# Side chains at a chorismate pyruvate-lyase interface

The target, a probable chorismate pyruvate-lyase from Pseudoalteromonas: MLTFPLDISSHWHQNFTHLDATHSEWLLETGSLTAKLKHTFTEFSVQVLSEKHIKLNANQADVMGIEQQEVLCREVILYGDSKPRVYAQSWIPLAPLSENSLFLSLGERPLGEFIFQHPDLVRENLMITDFSQHAALQSLLTSLSIDESAIAARRSVFHLADLKLMVCEAFLPGAFE

The starting minibinder, 63 residues long: MEWYKNKSEEKKKRIDLAYELMDLILNAKDKGDEERYEKLVEIAKKKVSKRQYLFIMLVVFIV

Co-folded model of the target and the binder:
């Protein structure tokens, strides 16, 4: 399992003013990256690298604004036209499965496949890195036969009421082709 | 997990079912198996609590 992109040594910030149009289109995409990849490329597939339970340290829990706890850590490569385009790591707290009575005053709205259109869904703490070399990504890049390259990443915390999860995406060389 | 360990065996079984269904739905989505995906989503809608279903669908569409 990789420690990128939440290595504390990575420079995460919210200054988007230096992105060109192409990079802005991808890094600041407000909808599903899966949908964007499917529209951009003829073929789309997912390779699941890992699904493991991890315990967040204090800094990681602070990123999500939750107490330290175990989460499901899911790592995938999103492929477009048989090339690796995006590495994604997600942190999925499992405590919401406990059936504890929590705030559900959202009503009984149909959520299904249209959750990105849900009016109460909030994406917050969108942060990016500059295009740089990330030591934590080096083993992944080597395994994909990618020469050392400058890579940018983004991370977001999504929440719907008290339900939260974090998604981080590193845009591999070729993501912008 | 502290929140899980203290649950009754009945509650643990329901949590395990919700987790299993979430994993199966993600797997079906990852493989593009639409028929299996739709079948599993309908099973989850009927078998898990409204809160569990909401969370499963949030995970499935964001992750």
């Amino acid at each position: 399992m990789l420690t990128f992109p939440l290595d504390i040594s990575s420079h995460w910030h919210q200054n988007f003013t230096h992105l060109d149009a192409t990079h802005s289109e991808w890094l600041l995409e407000t909808g599903s990256l899966t949908a964007k990849l499917k529209h951009t490329f003829t073929e789309f597939s997912v390779q699941v690298l890992s699904e493991k339970h991890i315990k967040l340290n204090a800094n990681q829990a602070d990123v999500m604004g939750i107490e330290q706890q175990e989460v499901l850590c899911r790592e995938v490569i999103l492929y477009g036209d048989s090339k690796p385009r995006v590495y994604a790591q997600s942190w999925i707290p499992l405590a919401p499965l406990s059936e504890n009575s929590l705030f559900l005053s959202l009503g009984e709205r149909p959520l299904g496949e249209f959750i990105f259109q849900h009016p109460d869904l909030v994406r917050e703490n969108l942060m990016i890195t500059d295009f740089s070399q990330h030591a934590a990504l080096q083993s992944l890049l080597t395994s994909l036969s990618i020469d050392e390259s400058a890579i940018a990443a983004r991370r977001s915390v999504f929440h719907l009421a008290d339900l939260k999860l974090m998604v981080c995406e590193a845009f591999l060389p070729g993501a912008f082709e | 997990m502290e929140w899980y360990k203290n649950k009754s065996e009945e509650k643990k079984k329901r949590i395990d079912l919700a987790y299993e269904l979430m994993d199966l739905i993600l797997n079906a989505k990852d493989k593009g198996d639409e028929e299996r995906y739709e079948k599993l989503v309908e099973i989850a809608k009927k078998k898990v609590s409204k809160r569990q279903y909401l969370f499963i669908m949030l995970v499935v569409f964001i992750v």

The target's site combines nonpolar strand residues, including Ile92, Phe158 and Leu165, with a helical stretch around Leu97 and the charged Glu51, Arg74 and Glu99. The binder meets it mainly through helices 2 and 4. Nothing here is measured: all structures and effects on binding are computed predictions.

Each trial makes substitutions in the baseline, the best binder so far. Residues belong to the binder unless marked as the target's.

## Helices 2 and 4

Trial 1. Is predicted binding better, worse or the same with leucine 58 to phenylalanine?

Result: Better, and this becomes the baseline. In helix 4, Leu58 touches target Ile115, Leu163 and Leu165. Phe58 gives up target Ile115 but adds target Phe158, His159, Leu160 and Lys164. Its broad ring probably covers these strands more fully, outweighing a lost salt bridge between Lys50 and target Glu108.

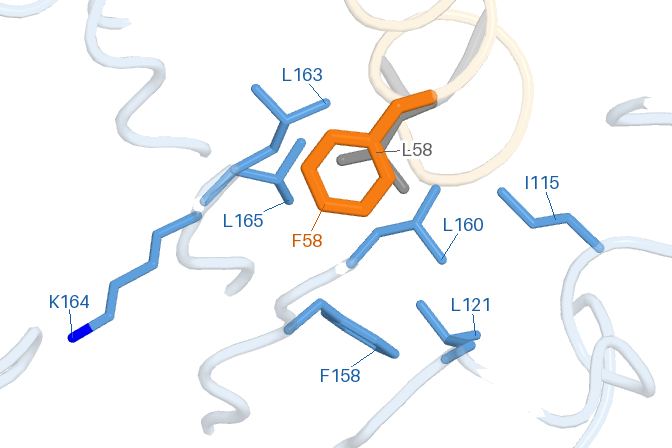
Leucine 58 (gray, old) to phenylalanine (orange, new), with target residues including Phe158 and Leu163 in blue. The close-ups each come from a single predicted structure, whose polar contacts are dashed; only those that persist from model to model count as bonds in the text.

Trial 2. Are aspartate 30 to leucine and phenylalanine 55 to aspartate tolerated without loss of predicted affinity?

Result: No, much is lost, and the binder cannot be placed reliably. In the baseline, Asp30 pairs with target Arg74, while Phe55 lies against target Pro96, Leu97 and Leu163. Removing the salt bridge and putting charge among nonpolar groups could both be costly.

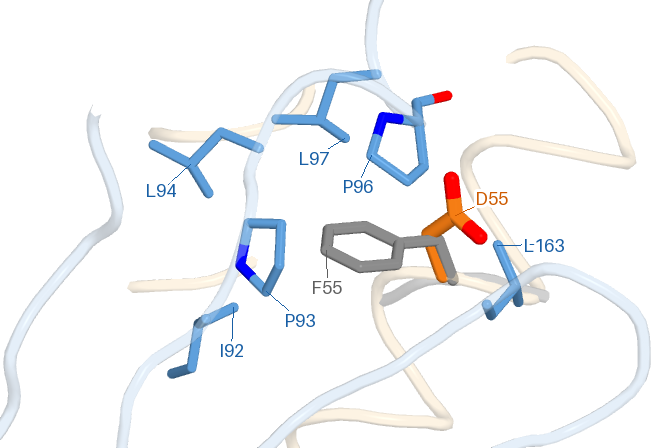
Phenylalanine 55 to aspartate, overlaid on the baseline pose near target Pro96 and Leu97.

Trial 3. Do lysine 11 to glutamate and arginine 14 to lysine leave modelled binding intact?

Result: Yes, they improve it, and both are carried forward. Position 11 in helix 2 has no lasting target contact either way, and Lys14 here lacks the salt bridge from Arg14 to target Glu99. These contacts do not explain the gain.

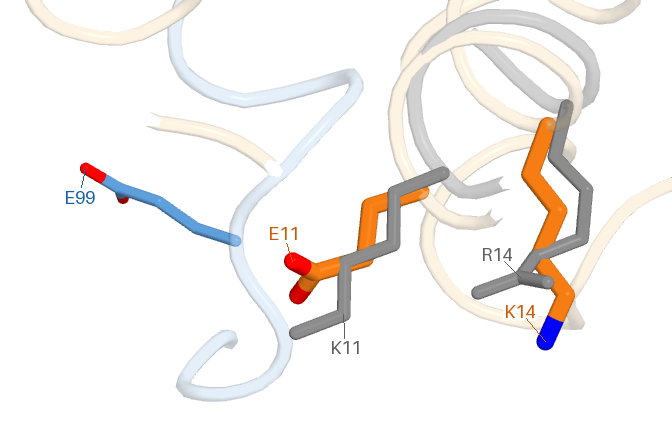
Lysine 11 to glutamate and arginine 14 to lysine, with target Glu99.

Trial 4. How does predicted binding compare after aspartate 30 to tyrosine and phenylalanine 61 to glycine?

Result: It is far worse, with no dependable model of the complex. Tyrosine lacks the charge that pairs with target Arg74. Glycine removes the ring resting on target Gly112, Glu113 and Ile115, and may loosen helix 4.

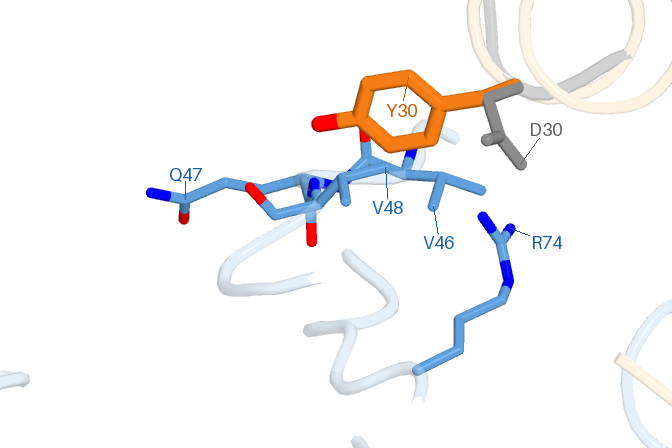
Aspartate 30 to tyrosine, overlaid on the baseline pose near target Val46 and Arg74.

Trial 5. Can the binder take glutamate 9 to proline and phenylalanine 58 to methionine without losing computed affinity?

Result: No, it falls. Met58 reaches much the same strand residues as Phe58, but a flexible chain may fill the space less well than a ring. Position 9 makes no steady target contact, though proline could disturb helix 2.

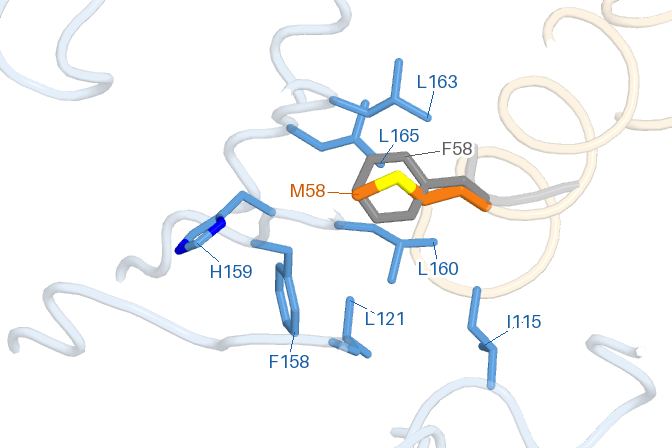
Phenylalanine 58 to methionine, beside target Phe158, Leu160 and Leu165.

Trial 6. Is binding expected to survive aspartate 30 to asparagine and phenylalanine 61 to asparagine intact?

Result: No, it is severely impaired, and the binder's placement is uncertain. Asn30 keeps aspartate's shape without its charge for target Arg74, and polar Asn61 seems a poor partner for target Ile115. Their effects cannot be separated.

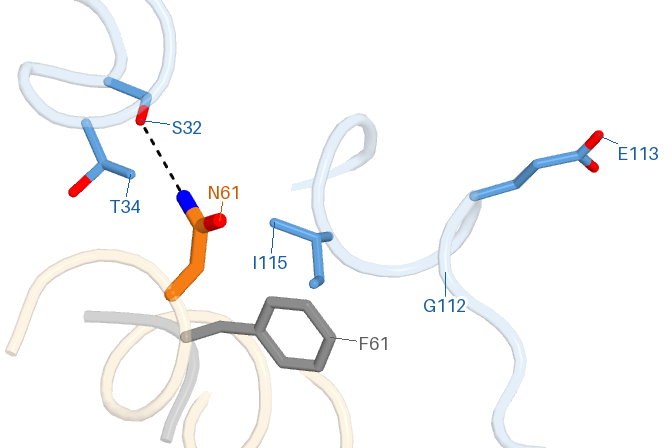
Phenylalanine 61 to asparagine, beside target Gly112, Glu113 and Ile115.

Trial 7. Do arginine 51 to valine and valine 59 to lysine make predicted binding better, worse or the same?

Result: Far worse, and no convincing bound arrangement emerges. Valine cannot reproduce the hydrogen bond from Arg51 to the backbone of target Leu102. Lysine would bring charge where Val59 nestles against target Ile92 and Leu165.

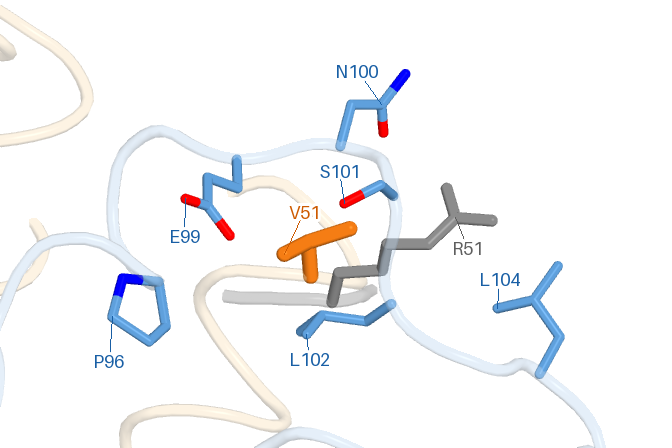
Arginine 51 to valine, overlaid on the baseline pose near target Leu102 and Leu104.

## The amino terminus and the helical face

Trial 8. Is methionine 1 to histidine tolerated without loss of modelled affinity?

Result: No, it drops. His1 keeps methionine's contacts with target Glu70 and Leu94 and adds a hydrogen bond to target His53, while Asp30 loses touch with target Val48. The cause is unclear, but an extra hydrogen bond evidently guarantees no gain.

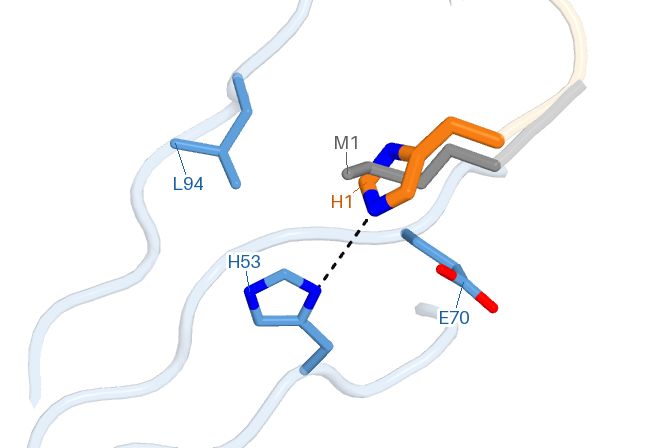
Methionine 1 to histidine, with target His53, Glu70 and Leu94.

Trial 9. Do leucine 26 to proline and valine 59 to alanine leave predicted binding intact?

Result: No, they greatly weaken it. Ala59 still meets target Ile92 but no longer reaches target Leu165. Position 26 only grazes the target either way, yet proline may distort helix 2. Met1 and Trp3 also lose contact with target Leu94.

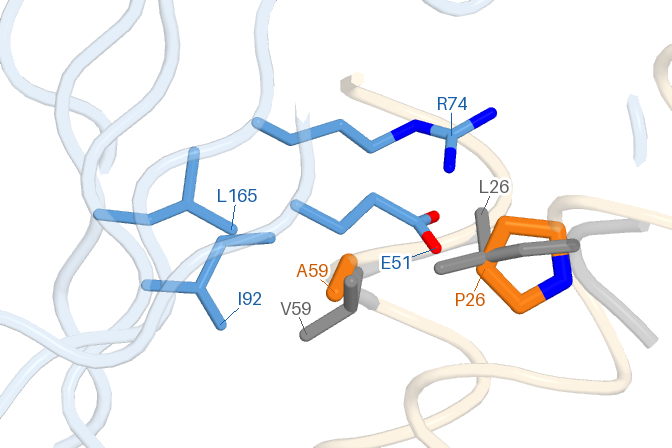
Leucine 26 to proline and valine 59 to alanine, with target Arg74, Ile92 and Leu165.

Trial 10. Is computed binding better, worse or unchanged with aspartate 30 to methionine and arginine 51 to isoleucine?

Result: Far worse. Met30 retains only target Val46, losing the salt bridge. Ile51 trades target Leu102 and Leu104 for target Gly107, without a backbone hydrogen bond. Tyr19 also loses its bond to target His53. The missing polar links plausibly contribute.

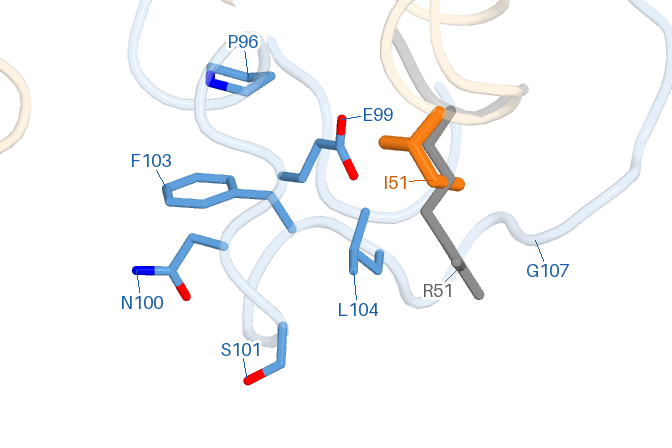
Arginine 51 to isoleucine, near target Leu104 and Gly107.

Trial 11. Is arginine 51 to tryptophan tolerated at no cost in predicted affinity?

Result: No, it declines. Trp51 lies against target Phe103 and Leu104 but lacks arginine's hydrogen bond to target Leu102. This lone substitution suggests that the loop prefers a flexible, positively charged partner to a bulky ring.

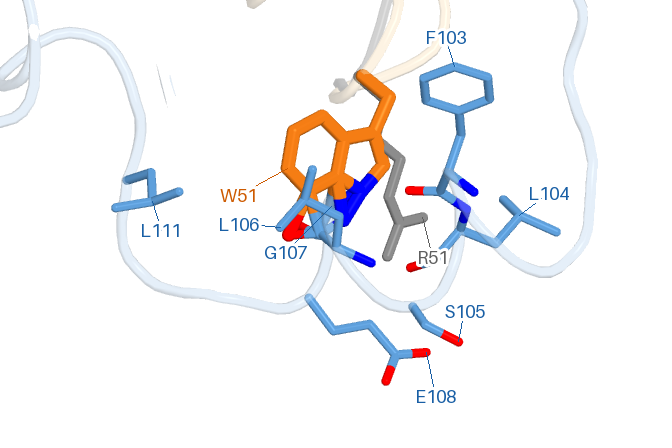
Arginine 51 to tryptophan, beside target Phe103 and Leu104.

Trial 12. Does modelled binding stay intact after tryptophan 3 to histidine and phenylalanine 58 to serine?

Result: No, it suffers badly, leaving no trustworthy pose. Histidine offers less surface where Trp3 covers target Leu94, Ala95 and Ser98. Small, polar serine probably leaves the strand patch beneath Phe58 uncovered.

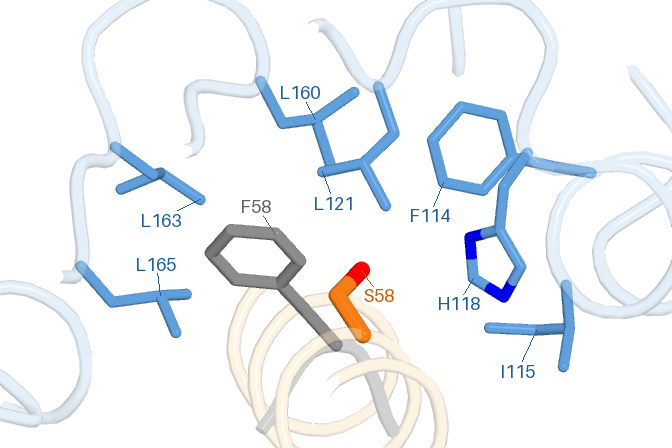
Phenylalanine 58 to serine, with target Ile115, Leu160 and Leu163.

Trial 13. How does predicted binding fare with leucine 26 to tyrosine and arginine 51 to alanine?

Result: Far worse. Tyr26 rests on target Arg74, which leucine only brushes. Ala51 touches target Asn100 and Leu102 but loses the backbone hydrogen bond and target Leu104, and Tyr19 no longer bonds to target His53. The new packing apparently cannot compensate.

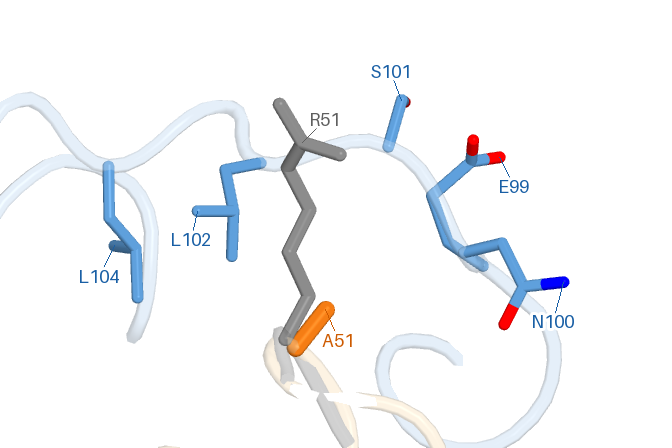
Arginine 51 to alanine, near target Asn100 and Leu102.

Trial 14. Are lysine 7 to glutamate and phenylalanine 55 to valine tolerated without loss of expected affinity?

Result: No, it decreases. Lys7 hardly reaches target Ser98, whereas Glu7 hydrogen-bonds to target Ser98 and Asn100. Val55 keeps the ring's partners, target Pro96, Leu97 and Leu163, but may be too small to fill the space between them.

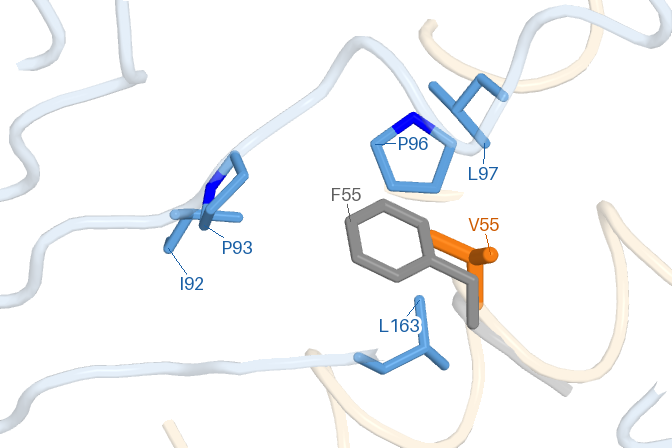
Phenylalanine 55 to valine, among target Pro96, Leu97 and Leu163.

## Around target Leu94 and the strands

Trial 15. Do tyrosine 19 to phenylalanine and aspartate 23 to methionine leave predicted binding intact?

Result: Yes, they improve it, and both join the baseline. Phe19 gives up the hydrogen bond to target His53 but packs against it, still touching target Leu94 and Leu97. Asp23 sits near the like charge of target Glu51, whereas Met23 contacts target Glu51 and Leu72. Relief of repulsion is a plausible reason, though neither substitution is tested alone.

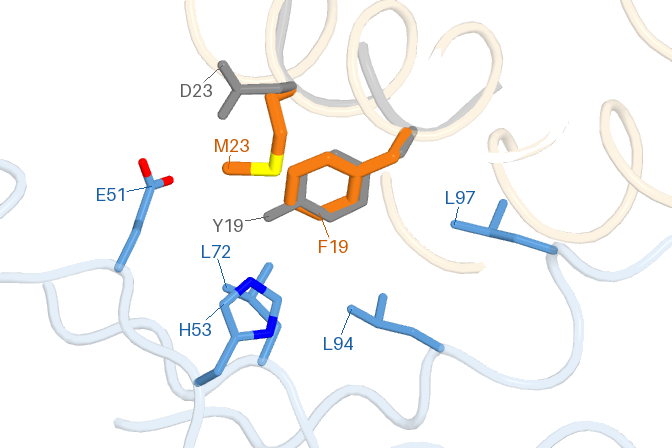
Tyrosine 19 to phenylalanine and aspartate 23 to methionine, with target Glu51, His53 and Leu72.

Trial 16. Is modelled binding better, worse or the same with tryptophan 3 to tyrosine and alanine 18 to arginine?

Result: Far worse. Tyr3 exchanges tryptophan's partners for target Pro96. Ala18 only skims target Leu97, while Arg18 bonds to the backbone of target Leu94. Ile15 loses target Leu97 and Ser98, suggesting that the pair disrupts the local fit.

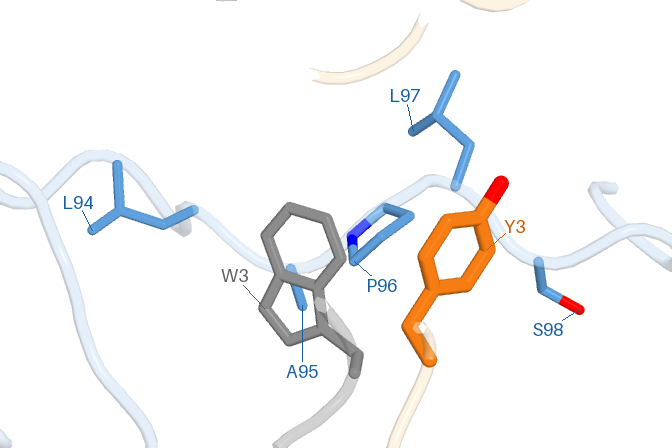
Tryptophan 3 to tyrosine, beside target Leu94, Ala95 and Pro96.

Trial 17. Is phenylalanine 58 to tyrosine tolerated without loss of predicted affinity?

Result: Yes, it is about the same, and the baseline keeps Phe58. Tyr58 still lies on target Leu160, Leu163 and Leu165 and adds hydrogen bonds to the backbone of target Phe158 and Leu163. These may merely repay the cost of removing its hydroxyl from water.

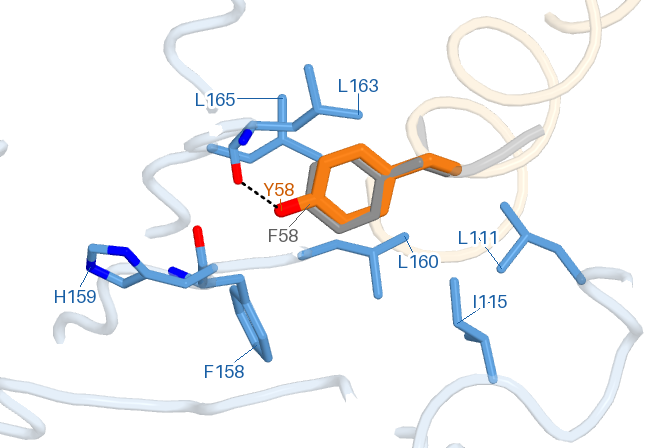
Phenylalanine 58 to tyrosine, with target Phe158, Leu163 and Leu165.

## The whole interface

The best design comes from trial 15: MEWYKNKSEEEKKKIDLAFELMMLILNAKDKGDEERYEKLVEIAKKKVSKRQYLFIMFVVFIV

It carries Glu11, Lys14, Phe19, Met23 and Phe58, has a confidently modelled interface, and is predicted to bind far better than the starting design.

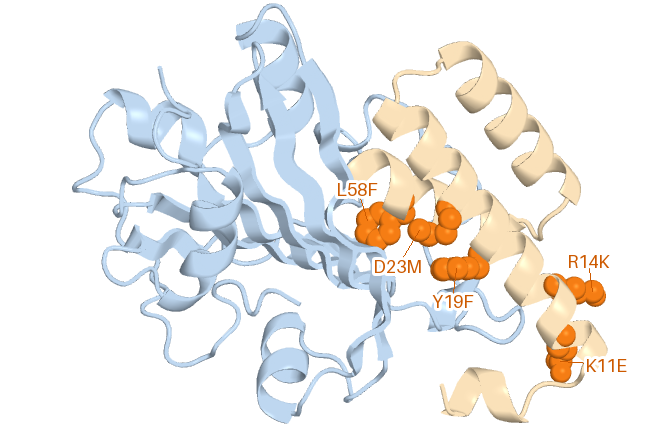
The final complex, with the target pale blue, the binder pale orange and substituted side chains as orange spheres.

The predictions favor a nonpolar face on helix 4. Position 58 does best with an aromatic ring, phenylalanine or tyrosine, against the target's strands. Phe55, Val59 and Phe61 appear to need their nonpolar bulk, although that evidence comes from paired substitutions. Leu54 and Ile62 extend this face but are untested.

Around it, the favored design has Trp3 over target Leu94, nonpolar residues at 19 and 23, negative Asp30 opposite target Arg74, and long, positive Arg51 by the loop around target Phe103. Lys14 pairs with target Glu99 in the final model. The predictions argue against charged or much smaller side chains on the nonpolar face, prolines within helix 2, and counting on an added hydrogen bond alone.